The target is an XRE family transcriptional regulator from Clostridia.

Target sequence: MSHNTIGNNIKTLRKKNRMTQEQMAKKLYLKRQTLSNYEIGKRVPDIYELVKIADLFDISLDELVGHRRK

Starting binder sequence: MLSEERLRNILRVGLWFYKEGLLESASAGRKSRRERRRRRRQILEAIERSFRRLREELKGKEAYKIMKRAIKELR

In silico complex, binder last:
């Protein structure tokens, strides 16, 4: 199992929605480098950032982090 | 502005996510000890930033006590 699963999920969601890192970072009020660091695993998003990412793509926090709700 | 109910759910799922990451970083499997310590530090820092950013919004609410206890248990 990859130790950067959340970063891979974020990158996949961004690409599926046809966004550049710069475009996504602007929508989240983040620096582009911070978003890049999330995607490559140099930084782990805090709870606020996780919620904002989930809201941006209209998915639950559970879906973003891989938590099964049944 | 988040309701207390939503805050509790966010904390429960978010802290579950961080706890799973800490358990994964403790695995002796695929990564060096240095890499596992780095990942653990990254997760603990995310928890600390989460607590700092939510502290004022959670002050005086039951969810604040839940968050503080969970953070101590994760360390």
């Amino acid at each position: 199992m990859s130790h950067n699963t959340i970063g891979n999920n974020i990158k996949t969601l961004r690409k599926k929605n046809r966004m550049t890192q710069e475009q996504m970072a602007k929508k989240l009020y983040l620096k582009r480098q911070t978003l890049s660091n999330y995607e490559i695993g140099k930084r782990v998003p805090d709870i606020y950032e996780l919620v904002k990412i989930a809201d941006l793509f209209d998915i639950s926090l559970d879906e973003l982090v891989g938590h099964r709700r049944k | 502005m988040l309701s207390e109910e939503r805050l509790r759910n966010i904390l429960r799922v978010g802290l579950w996510f961080y706890k799973e990451g800490l358990l994964e970083s403790a695995s002796a499997g695929r990564k060096s000890r240095r890499e596992r310590r780095r990942r653990r530090r990254q997760i603990l820092e995310a928890i600390e930033r989460s607590f700092r950013r939510l502290r004022e919004e959670l002050k005086g609410k039951e969810a604040y006590k839940i968050m503080k206890r969970a953070i101590k248990e994760l360390r």

All the structures here, and all the effects drawn from them, come from computer prediction rather than measurement.

Step 1 is Y18W, in the binder's first helix. Y18 packs against target V44, D46, I47 and L50 and hydrogen bonds to the backbone of target P45 and I47. Basically, Y18W pushes predicted binding far downward. The mutant has no reliably modelled placement on the target, so there are no new contacts to read. Tryptophan is aromatic too, but it is bulkier and lacks the hydroxyl, and it probably cannot reproduce tyrosine's combination of close packing and backbone bonding. The starting design remains the current lead.

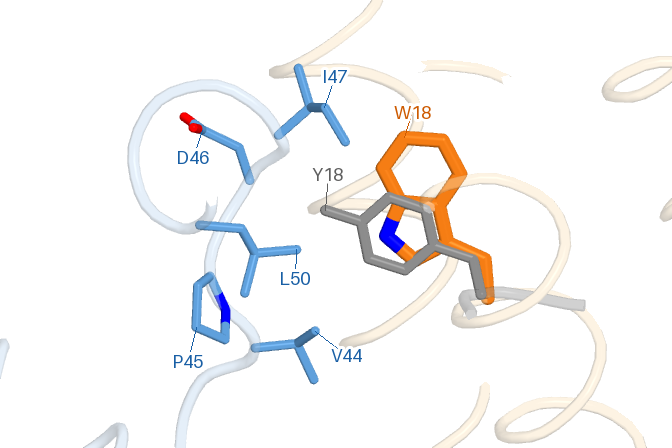
Y18W beside target V44, P45, D46, I47 and L50, with the old side chain in gray, the new one in orange and the target's residues in blue. Dashes in these pictures mark polar contacts in a single prediction; the text counts only contacts that most of the models share.

Step 2 is G21D, further along the first helix, where the glycine has no consistent contact with the target. Consider its predicted effect: it tends to leave binding alone. D21 only grazes target H3. Elsewhere, binder I43 gains packing on target V44, while binder F17 and Y18 lose contact with target L50, and Y18 also with target D46. The new carboxylate seems too peripheral to matter much, and it is not kept.

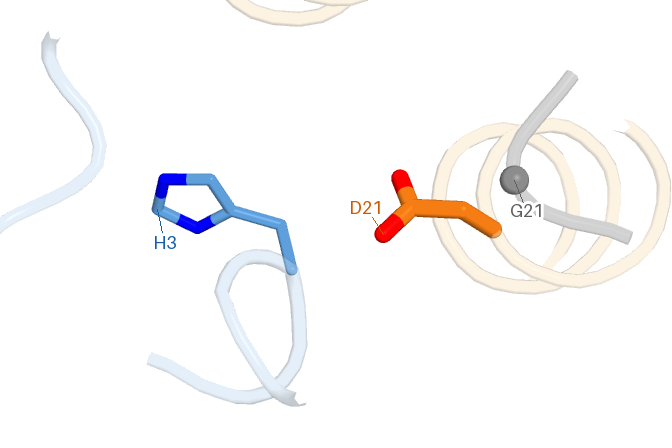
G21D with target H3.

Step 3 is G14H, also in the first helix. G14 lies in faint contact with target I47 and L61. Status of G14H: predicted affinity greatly diminished versus the current lead. No dependable arrangement of the complex emerges. A glycine that already brushes the target probably has little room above it, so an imidazole ring could keep the helix from seating. A residue with hardly any contacts can still matter by being small.

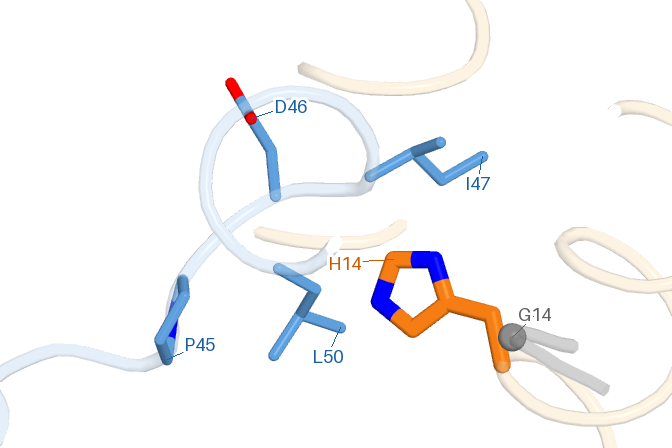
G14H with target P45, D46, I47 and L50.

Step 4, Y18N, returns to the tyrosine that lies against target V44, D46, I47 and L50 and bonds to the target's backbone. Basically, Y18N sends predicted binding steeply downward. Again the binder cannot be placed with confidence. Asparagine can form hydrogen bonds, but it is short and offers little nonpolar surface. With both a larger aromatic and a smaller polar residue rejected, the likely lesson is that this site needs the ring and the hydroxyl together, at tyrosine's reach.

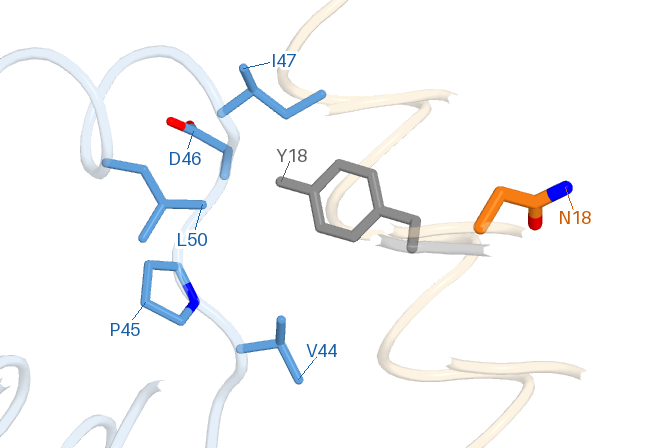
Y18N with target V44, P45, D46, I47 and L50.

Step 5 is R53N, in the binder's second helix. R53 forms salt bridges with target D46 and E49, packs on target D46 and Y48, and sits near the like charge of target K52. Consider the exchange, which is predicted to leave binding about where it was. N53 makes a hydrogen bond to target D46, the salt bridges go, and binder Y18 loses its contact with target L50. Salt bridges exposed to water often contribute little, and removing the repulsion from K52 may offset their loss. The current lead keeps its arginine.

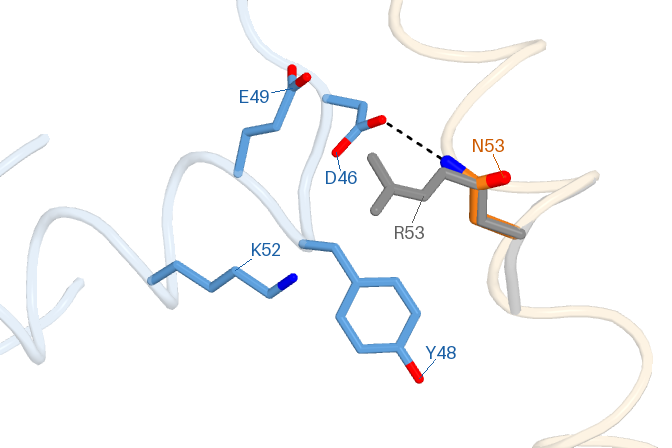
R53N with target D46, Y48, E49 and K52.

Step 6 is L54F, one residue along, where the leucine rests on target Y48. Status of L54F: predicted affinity retained from the current lead. F54 touches both I47 and Y48 of the target, while binder Y18 again loses target L50. There is evidently room in the model for a larger hydrophobic group, but touching more residues brings no clear benefit. The mutation is not carried forward.

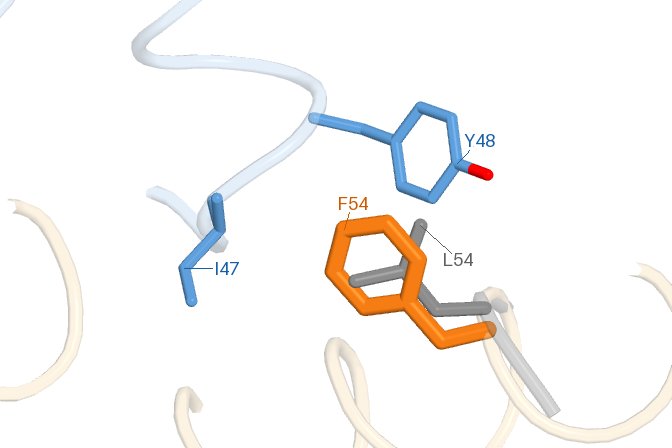
L54F with target I47 and Y48.

Step 7 is N9Y, early in the first helix. The asparagine makes no lasting contact with the target. Basically, N9Y pushes predicted binding upward. Y9 packs against target L61 and D62 and hydrogen bonds to D62. Binder L54 shifts its contact from target Y48 to I47, binder R6 loses its salt bridge with target D55, and binder Y18 loses target L50. Tyrosine probably helps by reaching a surface that asparagine could not, with a ring suited to the leucine and a hydroxyl suited to the aspartate. The design with N9Y becomes the current lead.

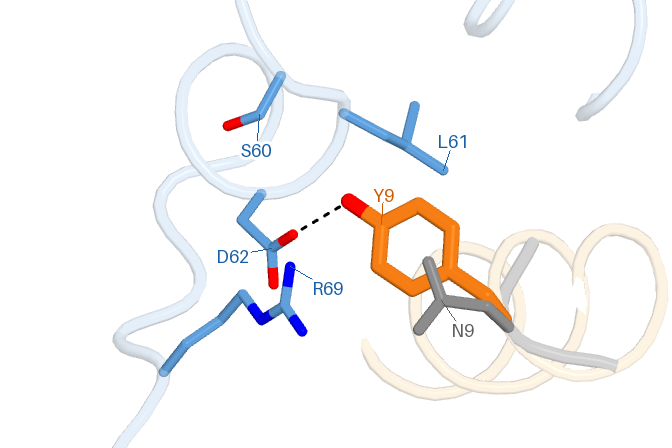
N9Y with target S60, L61, D62 and R69.

Step 8 is V13R, one helical turn from the new tyrosine. V13 packs against target L61, D62 and H67. Consider the arginine, which is predicted to worsen binding greatly. R13 keeps those neighbors and adds a salt bridge to target D62 and a hydrogen bond to target H67; binder Y18 and R53 also regain packing. However, binder Y9 loses both its packing and its hydrogen bond with D62, and binder I10 loses target L61. The arginine may compete with Y9 for the aspartate while crowding a site suited to a compact nonpolar group. A new salt bridge has to be weighed against what it displaces. V13 stays.

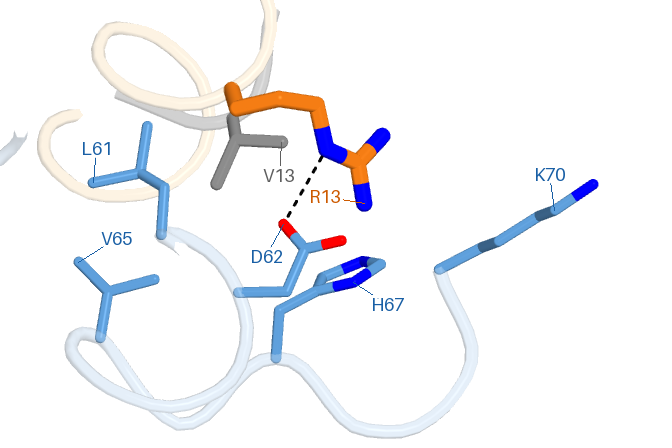
V13R with target L61, D62, V65, H67 and K70.

Step 9 is R53K. In the current lead, this second-helix arginine pairs with target D46 and E49 and packs on target Y48 and E49. Status of R53K: affinity essentially unchanged in the prediction. K53 preserves both salt bridges and packs on target D46 and Y48. Since asparagine was also tolerated, the position seems to accept quite different polar side chains, charged or not. The lysine is not adopted.

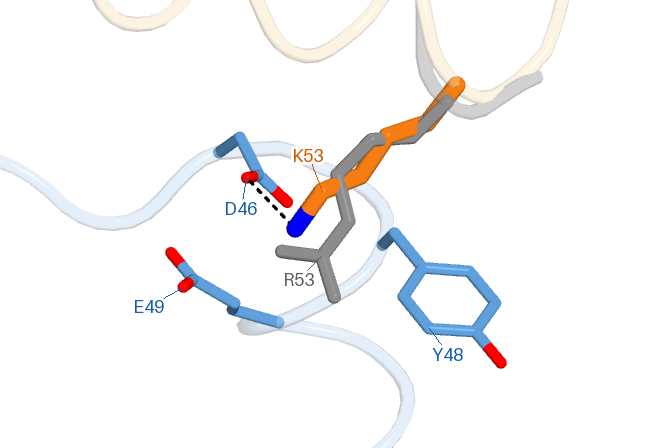
R53K with target D46, Y48 and E49.

Step 10 is I43A, in the second helix, where the isoleucine only brushes target V44. Basically, I43A moves predicted binding downward. A43 has no steady contact with the target; binder L54 loses target I47, and binder R53 gains packing on target D46. These small changes do not explain the drop well. I43 might support the binder's own fold or the placement of its helix, and it is retained.

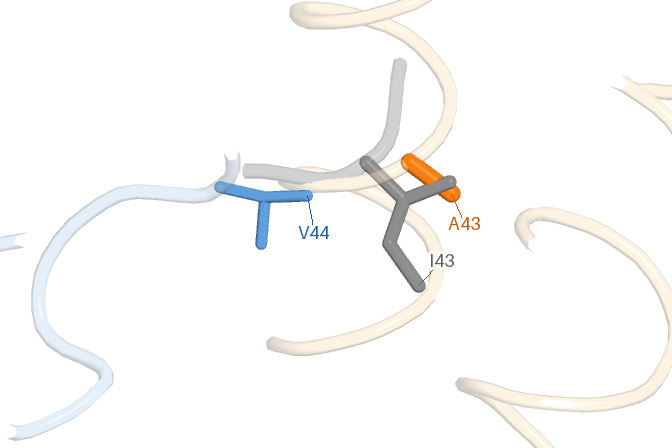
I43A with target V44.

Step 11 is A46G, a turn further along the second helix. The alanine's methyl group packs on target V44. Consider its removal, which tends to worsen modelled binding. G46 makes only glancing contact with target V44 and D46, although binder F17 gains packing on target H3 and V44 and a backbone hydrogen bond with H3. Losing the methyl probably leaves a small gap, and glycine also makes helices less stable. The current lead keeps A46.

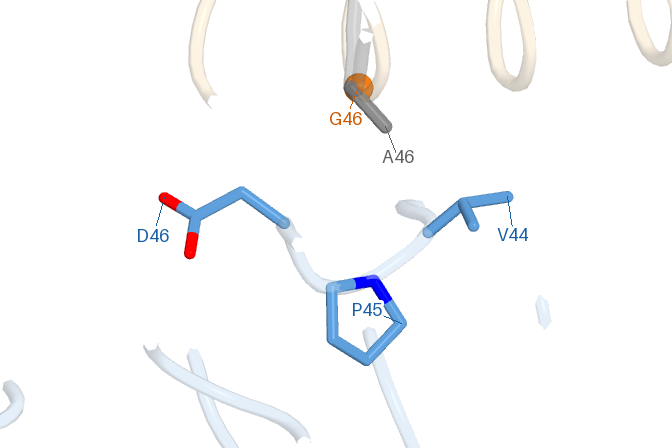
A46G with target V44, P45 and D46.

Step 12 is L54M. In the current lead, this second-helix leucine packs on target I47. Status of L54M: predicted affinity improved over the current lead. M54 lies against target Y48 instead. Binder R6 recovers its salt bridge with target D55, binder Y9 adds a hydrogen bond to the backbone of target D62, and binder R53 packs on target D46, while binder I10 loses target L61. A flexible, unbranched methionine may settle against the tyrosine ring and let both helices seat better. Simply touching Y48 is unlikely to be the reason, since phenylalanine did that too, albeit before N9Y was present. The current lead now carries N9Y and L54M.

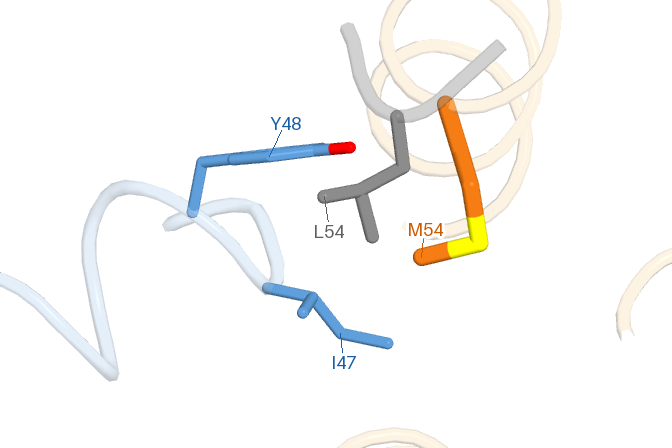
L54M with target I47 and Y48.

Step 13 is I10Y, in the first helix, where the isoleucine packs on target I47 and V51. Basically, I10Y drives predicted binding far downward. Y10 keeps only the contact with V51. Binder R6 loses its salt bridge with target D55, and binder V13 loses target H67. The long ring with its polar tip probably fits this aliphatic patch poorly and displaces the helix. Tyrosine was favored at the neighboring position, but adjacent helical residues point in different directions and meet different surfaces. I10 stays.

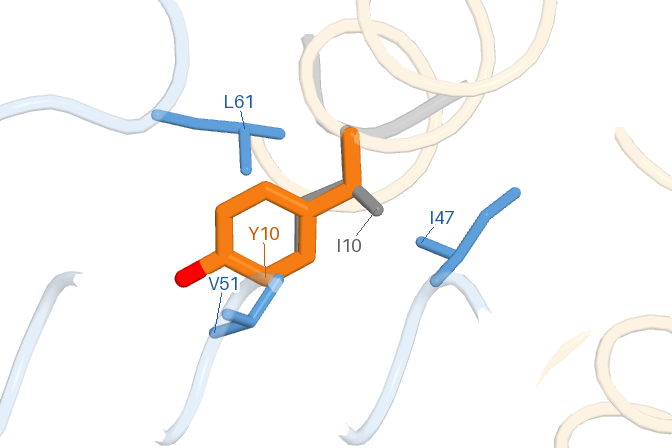
I10Y with target I47, V51 and L61.

Step 14 is A28S, in the loop between the binder's helices, where the alanine has no regular contact with the target. Consider the added hydroxyl, which tends to leave predicted binding alone. S28 finds no partner on the target either, as might be expected of a small change away from the interface. The current lead is unchanged.

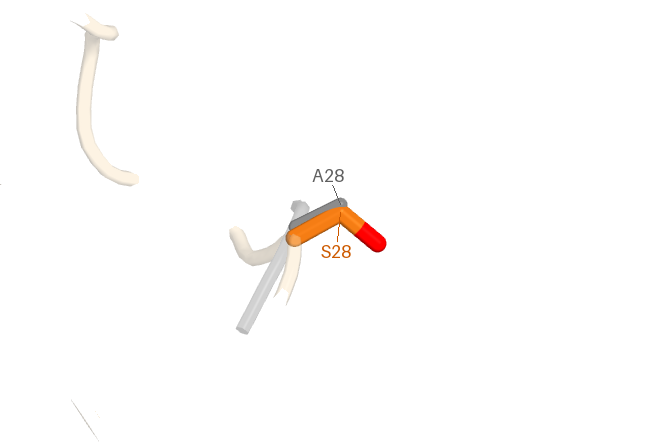
A28S, with no target residue close enough to be drawn.

Step 15 is S50F, in the second helix. S50 packs on target I47 and hydrogen bonds to its backbone. Status of S50F: predicted affinity sharply diminished versus the current lead. F50 touches target D46, I47 and Y48 but cannot make the serine's hydrogen bond. Losses spread across the interface: binder R6 with target D55, binder Y18 with target D46, and binder Q42 with the backbone of target G41. The ring probably wedges the partners apart where a small hydroxyl lets them approach closely. S50 is retained.

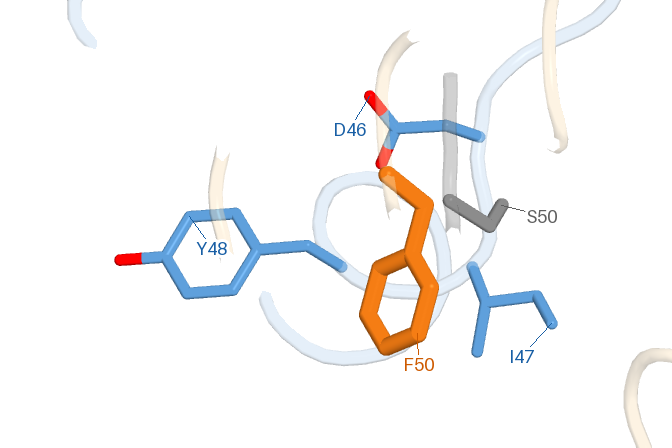
S50F with target D46, I47 and Y48.

Step 16 is A46Y, at the second-helix alanine that rests on target V44. Basically, A46Y pushes predicted binding a long way downward. The prediction offers no trustworthy complex in which to inspect the tyrosine. Together with the glycine result, this suggests a tight space that a methyl group fills and an aromatic ring overfills. The alanine stays.

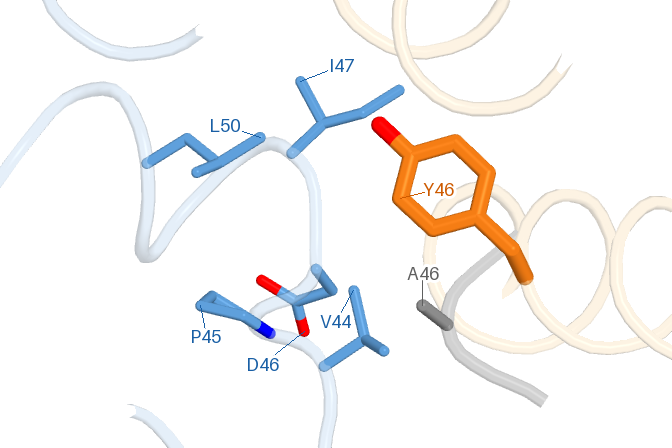
A46Y with target V44, P45, D46, I47 and L50.

Step 17 is R30S, in the binder's loop, where the arginine has no persistent contact with the target. Consider this loss of charge, which leaves predicted binding much the same. S30 does not engage the target either, so the side chain here probably contributes little to the interface. The mutation is not kept.

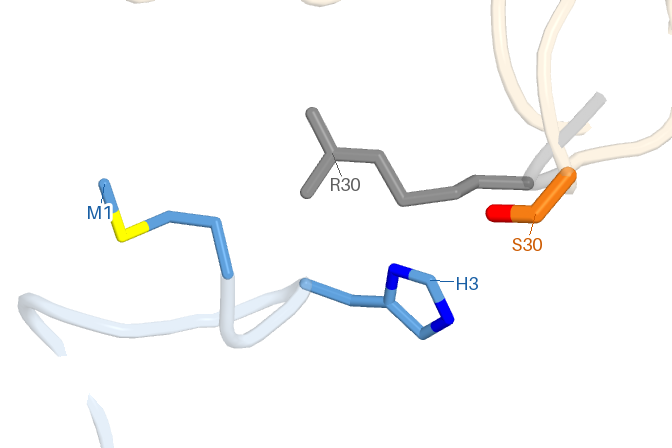
R30S with target M1 and H3.

The best design overall is the starting binder with N9Y and L54M. Its predicted binding is far better than that of the start, and its interface is modelled with confidence.

Final binder sequence: MLSEERLRYILRVGLWFYKEGLLESASAGRKSRRERRRRRRQILEAIERSFRRMREELKGKEAYKIMKRAIKELR

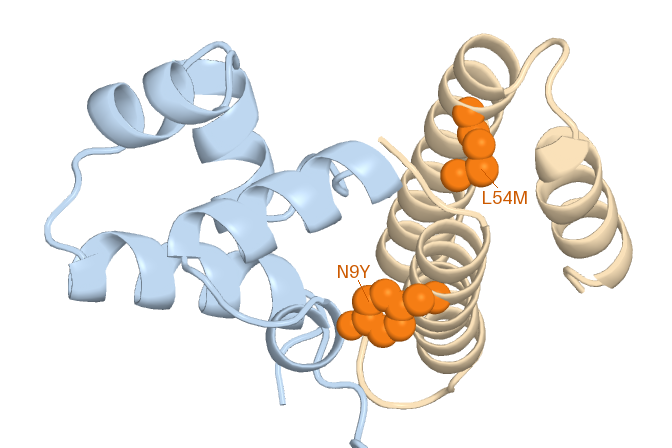
The whole final complex, with the target in pale blue, the binder in pale orange and the mutated side chains, Y9 and M54, as orange spheres.

The predictions favor a binder that covers the target's nonpolar surface around V44, I47, L50, V51, L61 and V65 while bonding to the backbone near P45 and I47. On the binder's first helix, that means tyrosine at 18, compact aliphatic residues at 10 and 13, glycine at 14, and a tyrosine at 9 that reaches target L61 and D62. Binder W16 and F17 add packing around target V65, though neither was varied. On the second helix, the predictions favor isoleucine at 43, alanine at 46, a small hydrogen-bonding serine at 50, and methionine at 54 against target Y48.

Binder positions 21, 28, 30 and 53 tolerate the polar substitutions tried, with no clear predicted gain. What the predictions argue against is bulk at binder positions 10, 14, 46 and 50, a long charged side chain at 13, trimming at 43 or 46, and giving up Y18. They favor keeping the closely fitted center intact and seeking improvements at its edges.